# Mutating a minibinder against steroid Delta-isomerase

The target is steroid Delta-isomerase from Actinomycetes.

Target sequence: MTFPAMPPAVLQFFRASRDGDAETWAAAFAEDGVFHDPIGTPPITGRTAIRDFIASVVPGFRPFLGLTPTHAHTVGNHVAVTWYGAAVTPTGKPVNWSGINVYELDDNGLIQEARAYFDPAVFKAQLDH

Starting binder: SKESVVAQAEDVVRDFYKLAASAKGEEVEAEAEVEMDDEGGLTATVTATNEEGEEVEADVDASMHPSEDDPNSAYVILELDNFIYAVSVKL

Predicted starting complex, target first:
């Protein structure tokens, strides 16, 4: 597995997404961590809420294939990552999208804030309706 | 037909390889060869040439899956290194 070099919590975020593992995905966040998914929508605050959100989304795909980071840059406790996402809807429609995530880590190296940049309309247009 | 599905699979494998290369900052010319067995299993190989004329050959992990609601469609899951995508094909 050869993802770009990233701090461990950010690597865990992407690895867990590939496994569709909501528990491990949310564990990458600080207990009071904040996830903007995407920026411009109400943020999800707290590890438990983040875990519940992911657990509500992932099973809605058959399968959820996850996020693949392509480039990453780290400056201090800030990380910027480009990525591609893939999934298949319950009726067999492929879903592909991409974006940029920016992370701020706490003193323990956990994600204090994650901000995802992608166009939600592009994503939603690929879903079943 | 089997021939039509294989031709579509070759197109999507080639395009996937080019996309994965472009994501790493590399532009390539690519051709794909796909074989499908009687059970629908795929074997996919890409031959690619970079802008410097260097040629490489790579296997692309490809699997075909039925669409539950459309018997005339399937989807192919493609993986190379860490890139993974899904695309539809017409049966």
């Amino acid at each position: 597995m050869t993802f770009p070099a990233m701090p461990p919590a950010v690597l865990q975020f992407f690895r867990a997404s590939r496994d569709g593992d909501a528990e491990t995905w949310a564990a990458a966040f600080a207990e009071d961590g904040v996830f903007h998914d995407p920026i411009g929508t109400p943020p999800i605050t707290g590890r438990t809420a983040i875990r519940d959100f992911i657990a509500s989304v992932v099973p809605g795909f058959r399968p959820f294939l996850g996020l693949t980071p392509t480039h990453a840059h780290t400056v201090g406790n800030h990380v910027a990552v480009t990525w591609y996402g893939a999934a298949v809807t319950p009726t067999g429609k492929p879903v592909n999208w991409s974006g940029i995530n920016v992370y701020e880590l706490d003193d323990n190296g956990l994600i204090q804030e994650a901000r995802a940049y992608f166009d939600p309309a592009v994503f939603k247009a690929q879903l079943d309706h | 037909s089997k021939e039509s599905v294989v031709a579509q699979a070759e197109d999507v494998v080639r395009d996937f390889y080019k996309l994965a290369a472009s994501a790493k900052g590399e532009e390539v010319e690519a051709e794909a060869e796909v074989e499908m067995d009687d059970e629908g299993g795929l074997t996919a190989t890409v031959t690619a040439t970079n802008e410097e004329g260097e040629e490489v050959e790579a296997d692309v992990d490809a699997s075909m899956h039925p669409s539950e609601d459309d018997p005339n469609s399937a989807y192919v899951i493609l993986e190379l290194d860490n890139f993974i995508y899904a695309v539809s094909v017409k049966l």

All structures here are computed, so every effect on binding is a prediction rather than a measurement.

## 1. A to P at position 86

Binder A86, in strand 5, rests against target P94 and makes a backbone hydrogen bond to target N96. What does proline do here?

The mutation is predicted to impair binding. No reliable bound structure emerges, but proline lacks a backbone NH and fits strands poorly, so it may disrupt the pairing with the target.

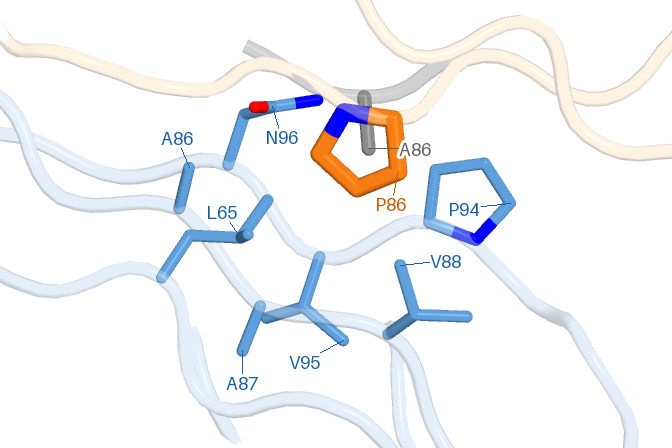
A to P at position 86, overlaid on the earlier design's pose near target P94 and N96, with the old side chain gray, the new one orange and target residues blue. Throughout, dashed lines are the polar contacts of just the one model drawn; a bond that most other predictions lack is treated as absent in the text.

## 2. A to E at position 86

Can glutamate replace the same alanine beside target P94 and N96?

This candidate is predicted to impair binding severely. Its placement is uncertain, though a plausible cause is the cost of burying a charge against the target's nonpolar P94.

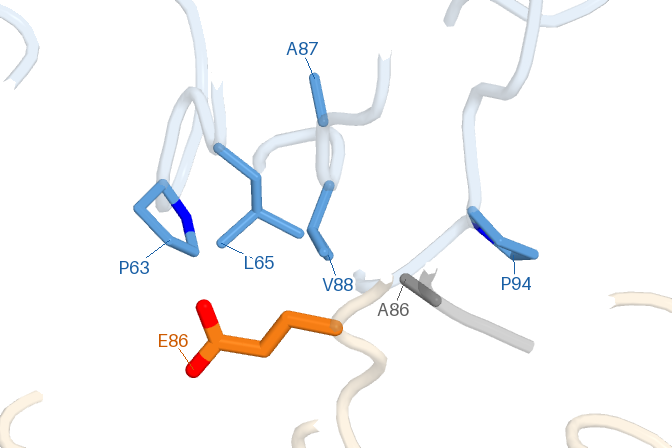
A to E at position 86, with target L65, V88 and P94.

## 3. S to L at position 88

Farther along strand 5, binder S88 also touches target P94. How does the larger, nonpolar leucine fare?

Leucine is predicted to be harmful. The site may have little spare room, but there is no dependable model of this complex to check.

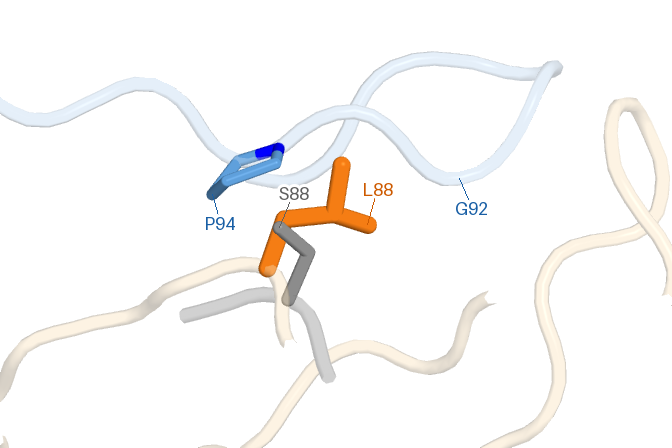
S to L at position 88, beside target G92 and P94.

## 4. I to L at position 77

Binder I77, in strand 4, lies against target L65. Does switching to its isomer, leucine, matter?

The switch is predicted to impair binding, and the new contacts cannot be assigned with confidence. Isoleucine branches at the beta carbon, next to the backbone, which may suit this strand better.

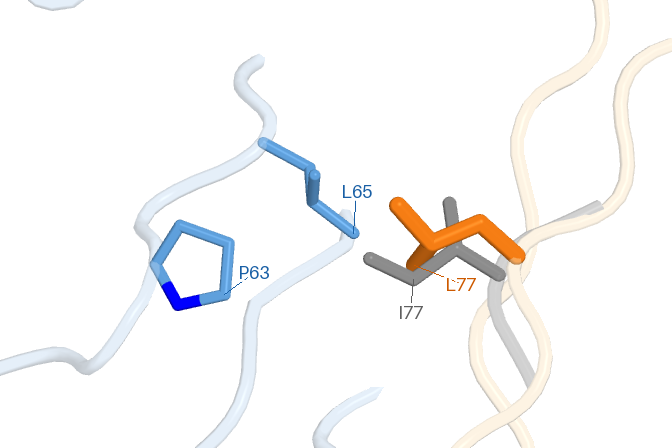
I to L at position 77, with target P63 and L65.

## 5. S to N at position 67

Binder S67 sits in a loop and only grazes target T91 and G92. What happens with asparagine?

The mutation is predicted to be harmful, so the starting binder remains the best design so far. The candidate has no well-defined pose, and serine's faint contacts do not explain the result.

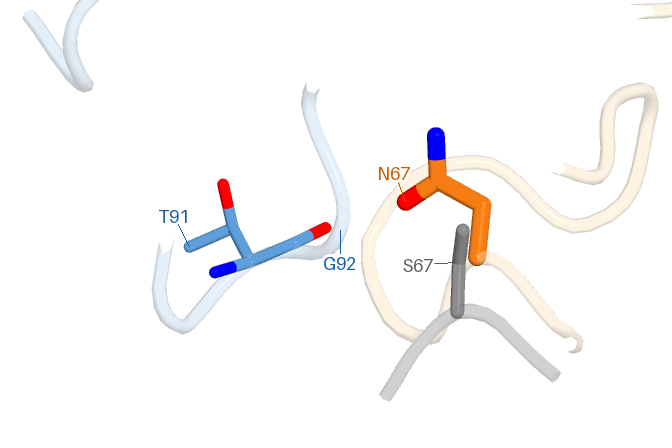
S to N at position 67, near target T91 and G92.

## 6. A to I at position 23

In helix 1, binder A23 touches target Y84 and makes a backbone hydrogen bond to target H71. What does the bulkier isoleucine do?

It is predicted to improve binding greatly and is carried forward. I23 keeps both interactions and also reaches target T70, probably filling space that alanine leaves empty. Elsewhere, binder D81 gains a hydrogen bond to the backbone of target M1, while binder F83 loses contact with T70.

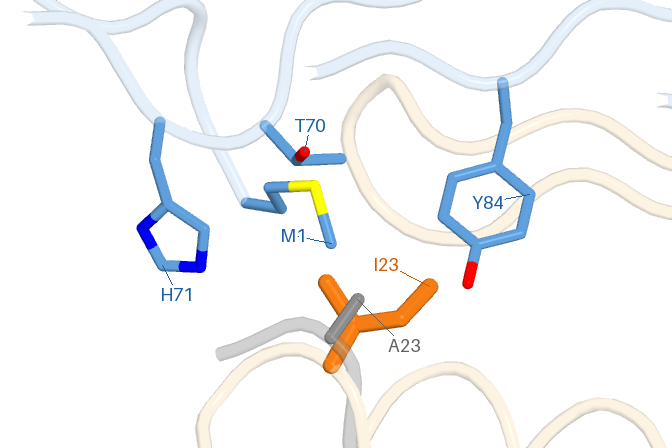
A to I at position 23, with target T70, H71 and Y84.

## 7. E to K at position 79

Binder E79, in strand 4, forms a salt bridge with target R18. What follows from reversing its charge?

The reversal is predicted to impair binding relative to the best design so far. K79 finds no lasting partner on the target, and binder D81 loses its hydrogen bond to target M1. The likely cost is the salt bridge, which lysine cannot form with a positive arginine.

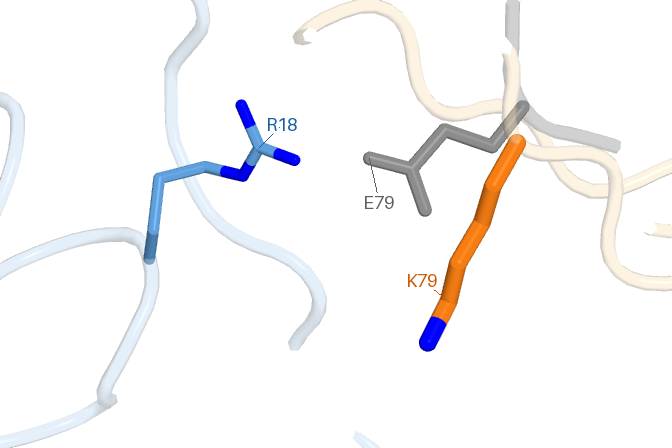
E to K at position 79, with target R18.

## 8. I to L at position 23

Binder I23 nestles against target T70 and Y84, with its backbone hydrogen-bonded to target H71. Can leucine do the same job?

Leucine is predicted to be very harmful. L23 only brushes H71, and binder D81 and N82 lose their hydrogen bonds to target M1, although binder Y85 now meets target Y84. Since the isomers match in size, the difference probably lies in where they branch.

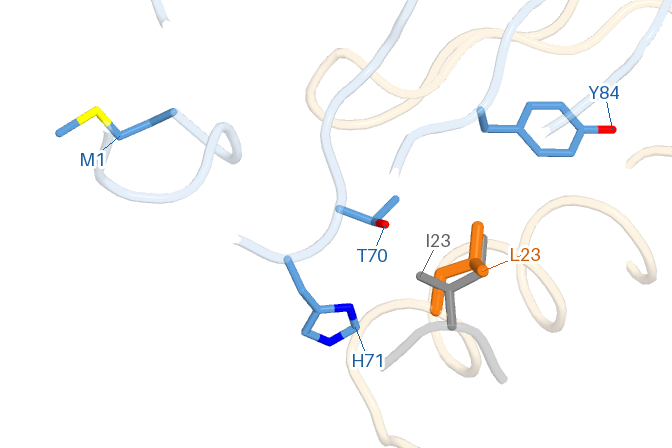
I to L at position 23, with target M1, T70, H71 and Y84.

## 9. A to F at position 20

Binder A20, also in helix 1, makes no consistent contact with the target. Does an aromatic ring change anything?

Phenylalanine is predicted to improve binding and joins I23 in the best design so far. F20 lies against target M1, suggesting that the ring spans a gap and adds nonpolar contact beyond alanine's reach.

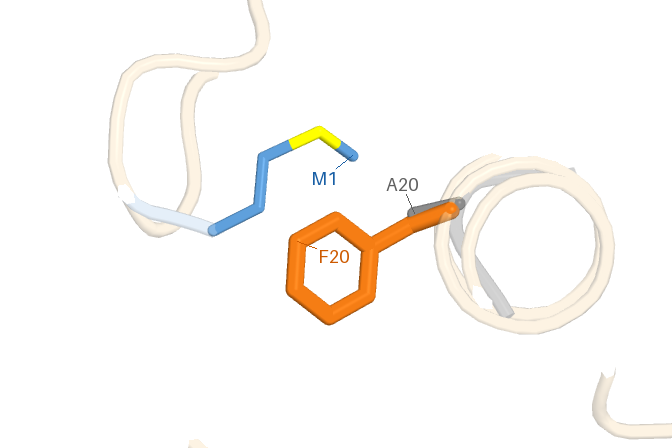
A to F at position 20, with target M1.

## 10. D to G at position 69

Binder loop residue D69 leans on target T91. What is the effect of removing its side chain?

The mutation is predicted to be helpful and is kept. G69 forms a backbone-to-backbone hydrogen bond with T91, while binder S67 now touches target G92 and hydrogen-bonds to its backbone. Glycine's conformational freedom may let the loop settle closer to the target.

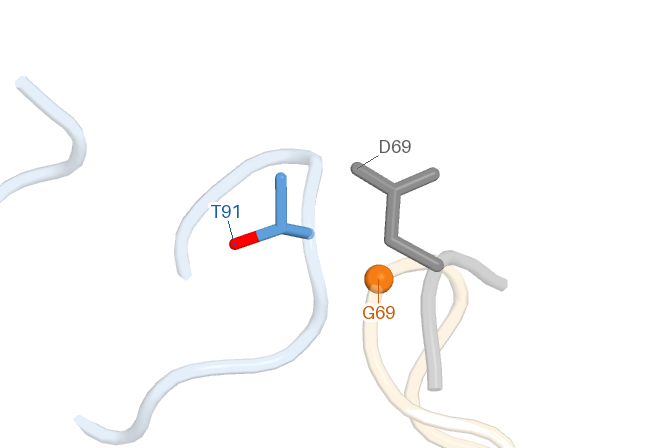
D to G at position 69, beside target T91.

## 11. I to W at position 84

Binder I84, in strand 5, contacts target R18 and L65. How does the site respond to tryptophan?

This candidate is predicted to impair binding. W84 keeps L65 but leaves R18, and binder I77 shifts from target L65 to P63. Binder E79 loses its salt bridge to R18, and binder N82 its backbone hydrogen bond to target T68. The broad, rigid ring seems to displace its neighbors.

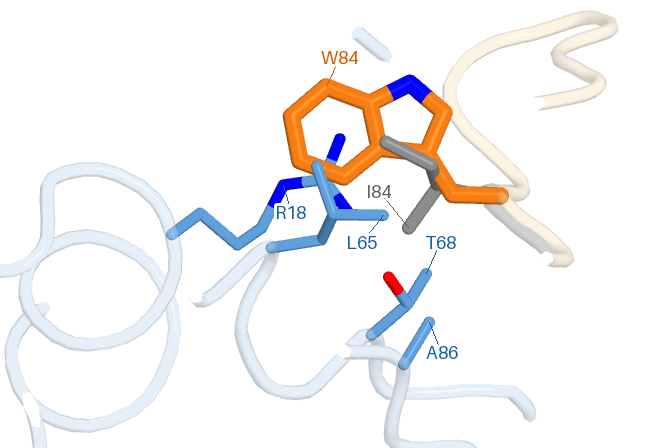
I to W at position 84, with target R18, L65 and T68.

## 12. G to L at position 69

Binder G69 meets target T91 backbone to backbone. What does adding a leucine side chain do?

Adding it is predicted to be harmful. L69 touches T91 but lacks the backbone hydrogen bond, and binder S67 leaves target G92 to bond with the backbone of T91. Like aspartate, leucine may prevent a loop shape that glycine allows.

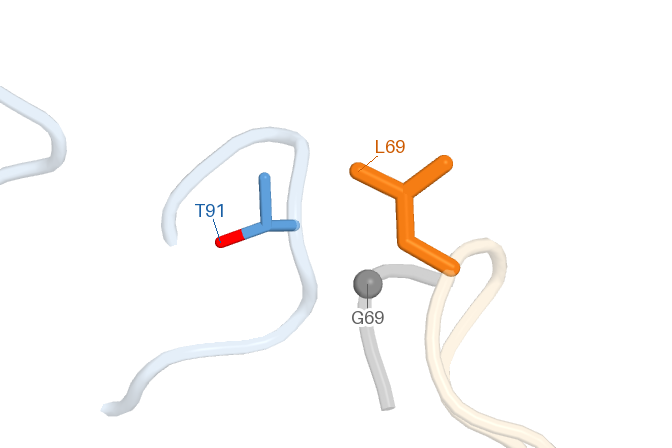
G to L at position 69, beside target T91.

## 13. F to W at position 83

In the best design so far, binder F83 in strand 5 rests on target Y84. Does a larger aromatic ring suit this spot?

Tryptophan is predicted to impair binding sharply. W83 still touches Y84 and adds target T68, so the contacts alone do not explain the loss. The larger ring may fit only with strain.

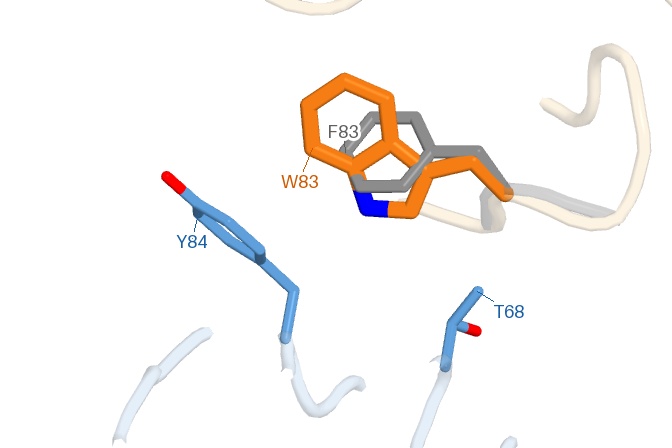
F to W at position 83, with target T68 and Y84.

## 14. Y to Q at position 85 and A to V at position 86

Binder Y85 lies against target N96, while binder A86 touches target P94 and hydrogen-bonds to N96 through its backbone. What happens with glutamine and valine in their places?

Together they are predicted to improve binding, and both are carried forward. The earlier contacts persist, Q85 adds a hydrogen bond to N96, and V86 reaches target V88. Binder I84 also gains contact with target A86. A polar partner for N96 and fuller nonpolar packing could each contribute, but neither mutation is tested alone.

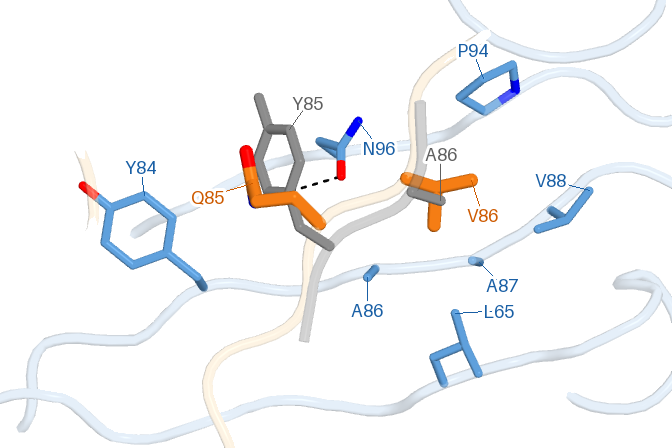
Y to Q at position 85 and A to V at position 86, with target V88, P94 and N96.

## 15. N to L at position 82

Binder loop residue N82 touches target F3, hydrogen-bonds to the backbone of target M1, and uses its own backbone to bond with target R18 and T68. How does leucine compare?

It is predicted to be harmless but no better, and is not kept. L82 retains the backbone bonds to R18 and T68 and lies against target T2, F3 and R18. The added packing may offset the lost bond to M1.

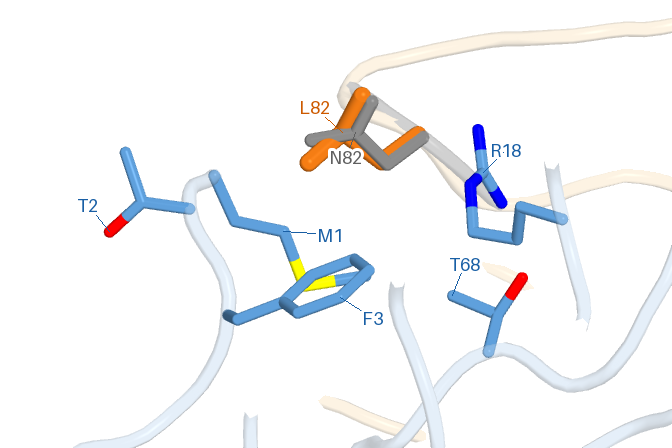
N to L at position 82, with target M1, T2, F3, R18 and T68.

## 16. N to D at position 82 and I to T at position 84

Binder N82 engages target M1, F3, R18 and T68, and binder I84 touches target R18, L65 and A86. What does a more polar pair do?

Binding is predicted to stay about the same, and neither mutation is adopted. D82 loses the bond to M1 but forms a salt bridge with R18. T84 hydrogen-bonds to R18 and still touches L65 and A86. The new polar interactions may simply balance what is lost.

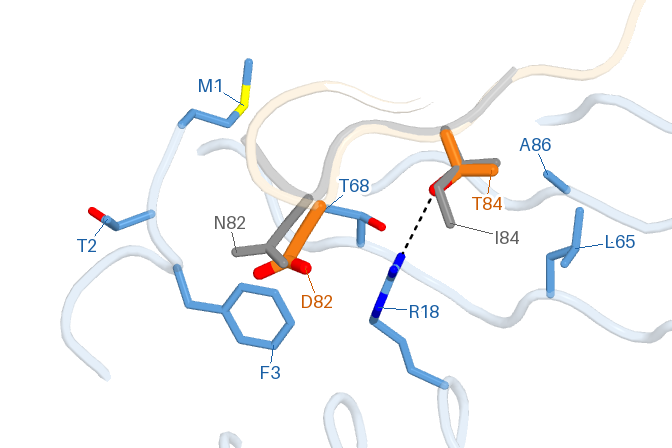
N to D at position 82 and I to T at position 84, with target M1, R18, L65 and A86.

## 17. D to F at position 81 and I to R at position 84

Binder loop residue D81 touches target M1, and binder I84 sits against target R18, L65 and A86. How do phenylalanine and arginine fare together?

The pair is predicted to be neutral and is not carried forward. F81 keeps contact with M1. R84 brings its positive charge close to R18, but also rests against that residue and hydrogen-bonds to the backbone of L65. Gains and repulsion may cancel, though the two mutations' effects cannot be separated.

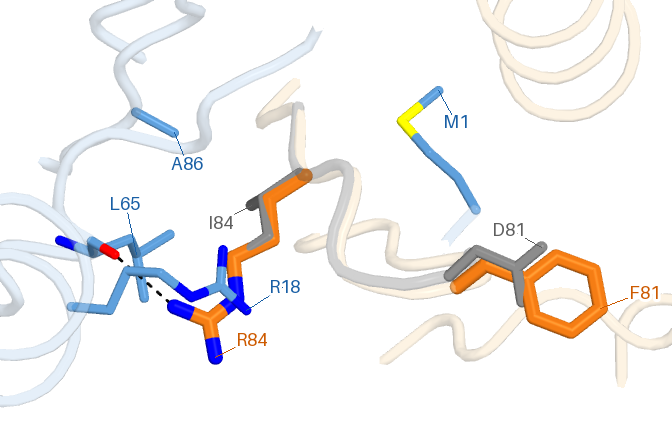
D to F at position 81 and I to R at position 84, with target M1, R18 and L65.

## 18. I to V at position 23

Binder I23 contacts target T70 and Y84 and bonds through its backbone to target H71. What does trimming it to valine do?

Valine is predicted to leave binding essentially unchanged, so isoleucine stays. V23 preserves these interactions, and binder F83 regains contact with T70. Valine shares the beta branch that alanine and leucine lack, which suggests that this shape matters more than length.

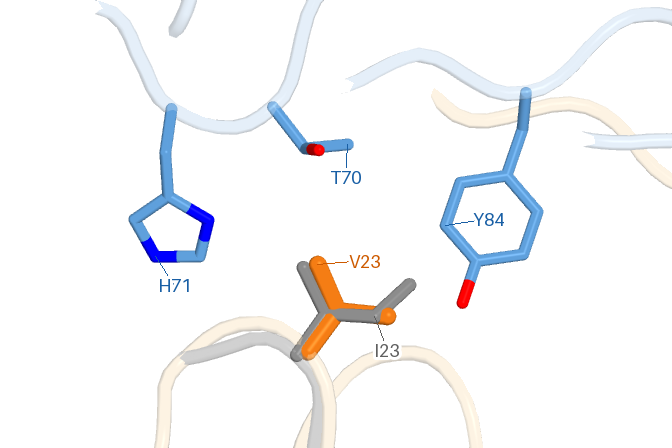
I to V at position 23, with target T70, H71 and Y84.

## The overall best design and what the target favors

Candidate 14 is the overall best and is predicted to bind far better than the starting binder. Its mutations give I23, F20, G69, Q85 and V86.

Final binder: SKESVVAQAEDVVRDFYKLFASIKGEEVEAEAEVEMDDEGGLTATVTATNEEGEEVEADVDASMHPSEGDPNSAYVILELDNFIQVVSVKL

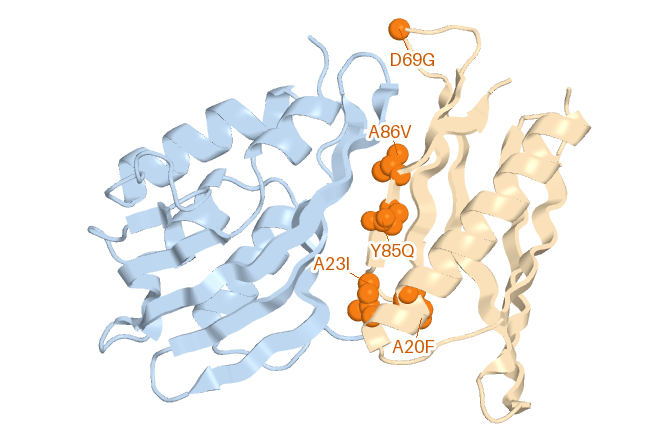
The whole final complex, with the target pale blue, the binder pale orange and side chains that differ from the start as orange spheres.

The predictions favor an interface centered on binder strand 5 and the loop before it, with backbone hydrogen bonds from position 82 to target R18 and T68, and from position 86 to target N96. They favor phenylalanine at 83, serine at 88 and a small nonpolar residue at 86, where valine paired with glutamine at 85 does best. In strand 4, they favor isoleucine at 77 against target L65 and a negative charge at 79 facing target R18.

Around this center, the models prefer a beta-branched nonpolar residue at binder position 23 against target T70 and Y84, phenylalanine at 20 against target M1, and glycine at 69 beside target T91. Binder position 82 accepts leucine, and 81, 82 and 84 tolerate the paired mutations tried, without predicted gain.

The predictions argue against proline or glutamate at binder position 86, tryptophan at 83 or 84, lysine at 79, asparagine at 67, and leucine at 23, 69, 77 or 88. Added bulk appears useful only where its shape fits and neighboring contacts largely survive.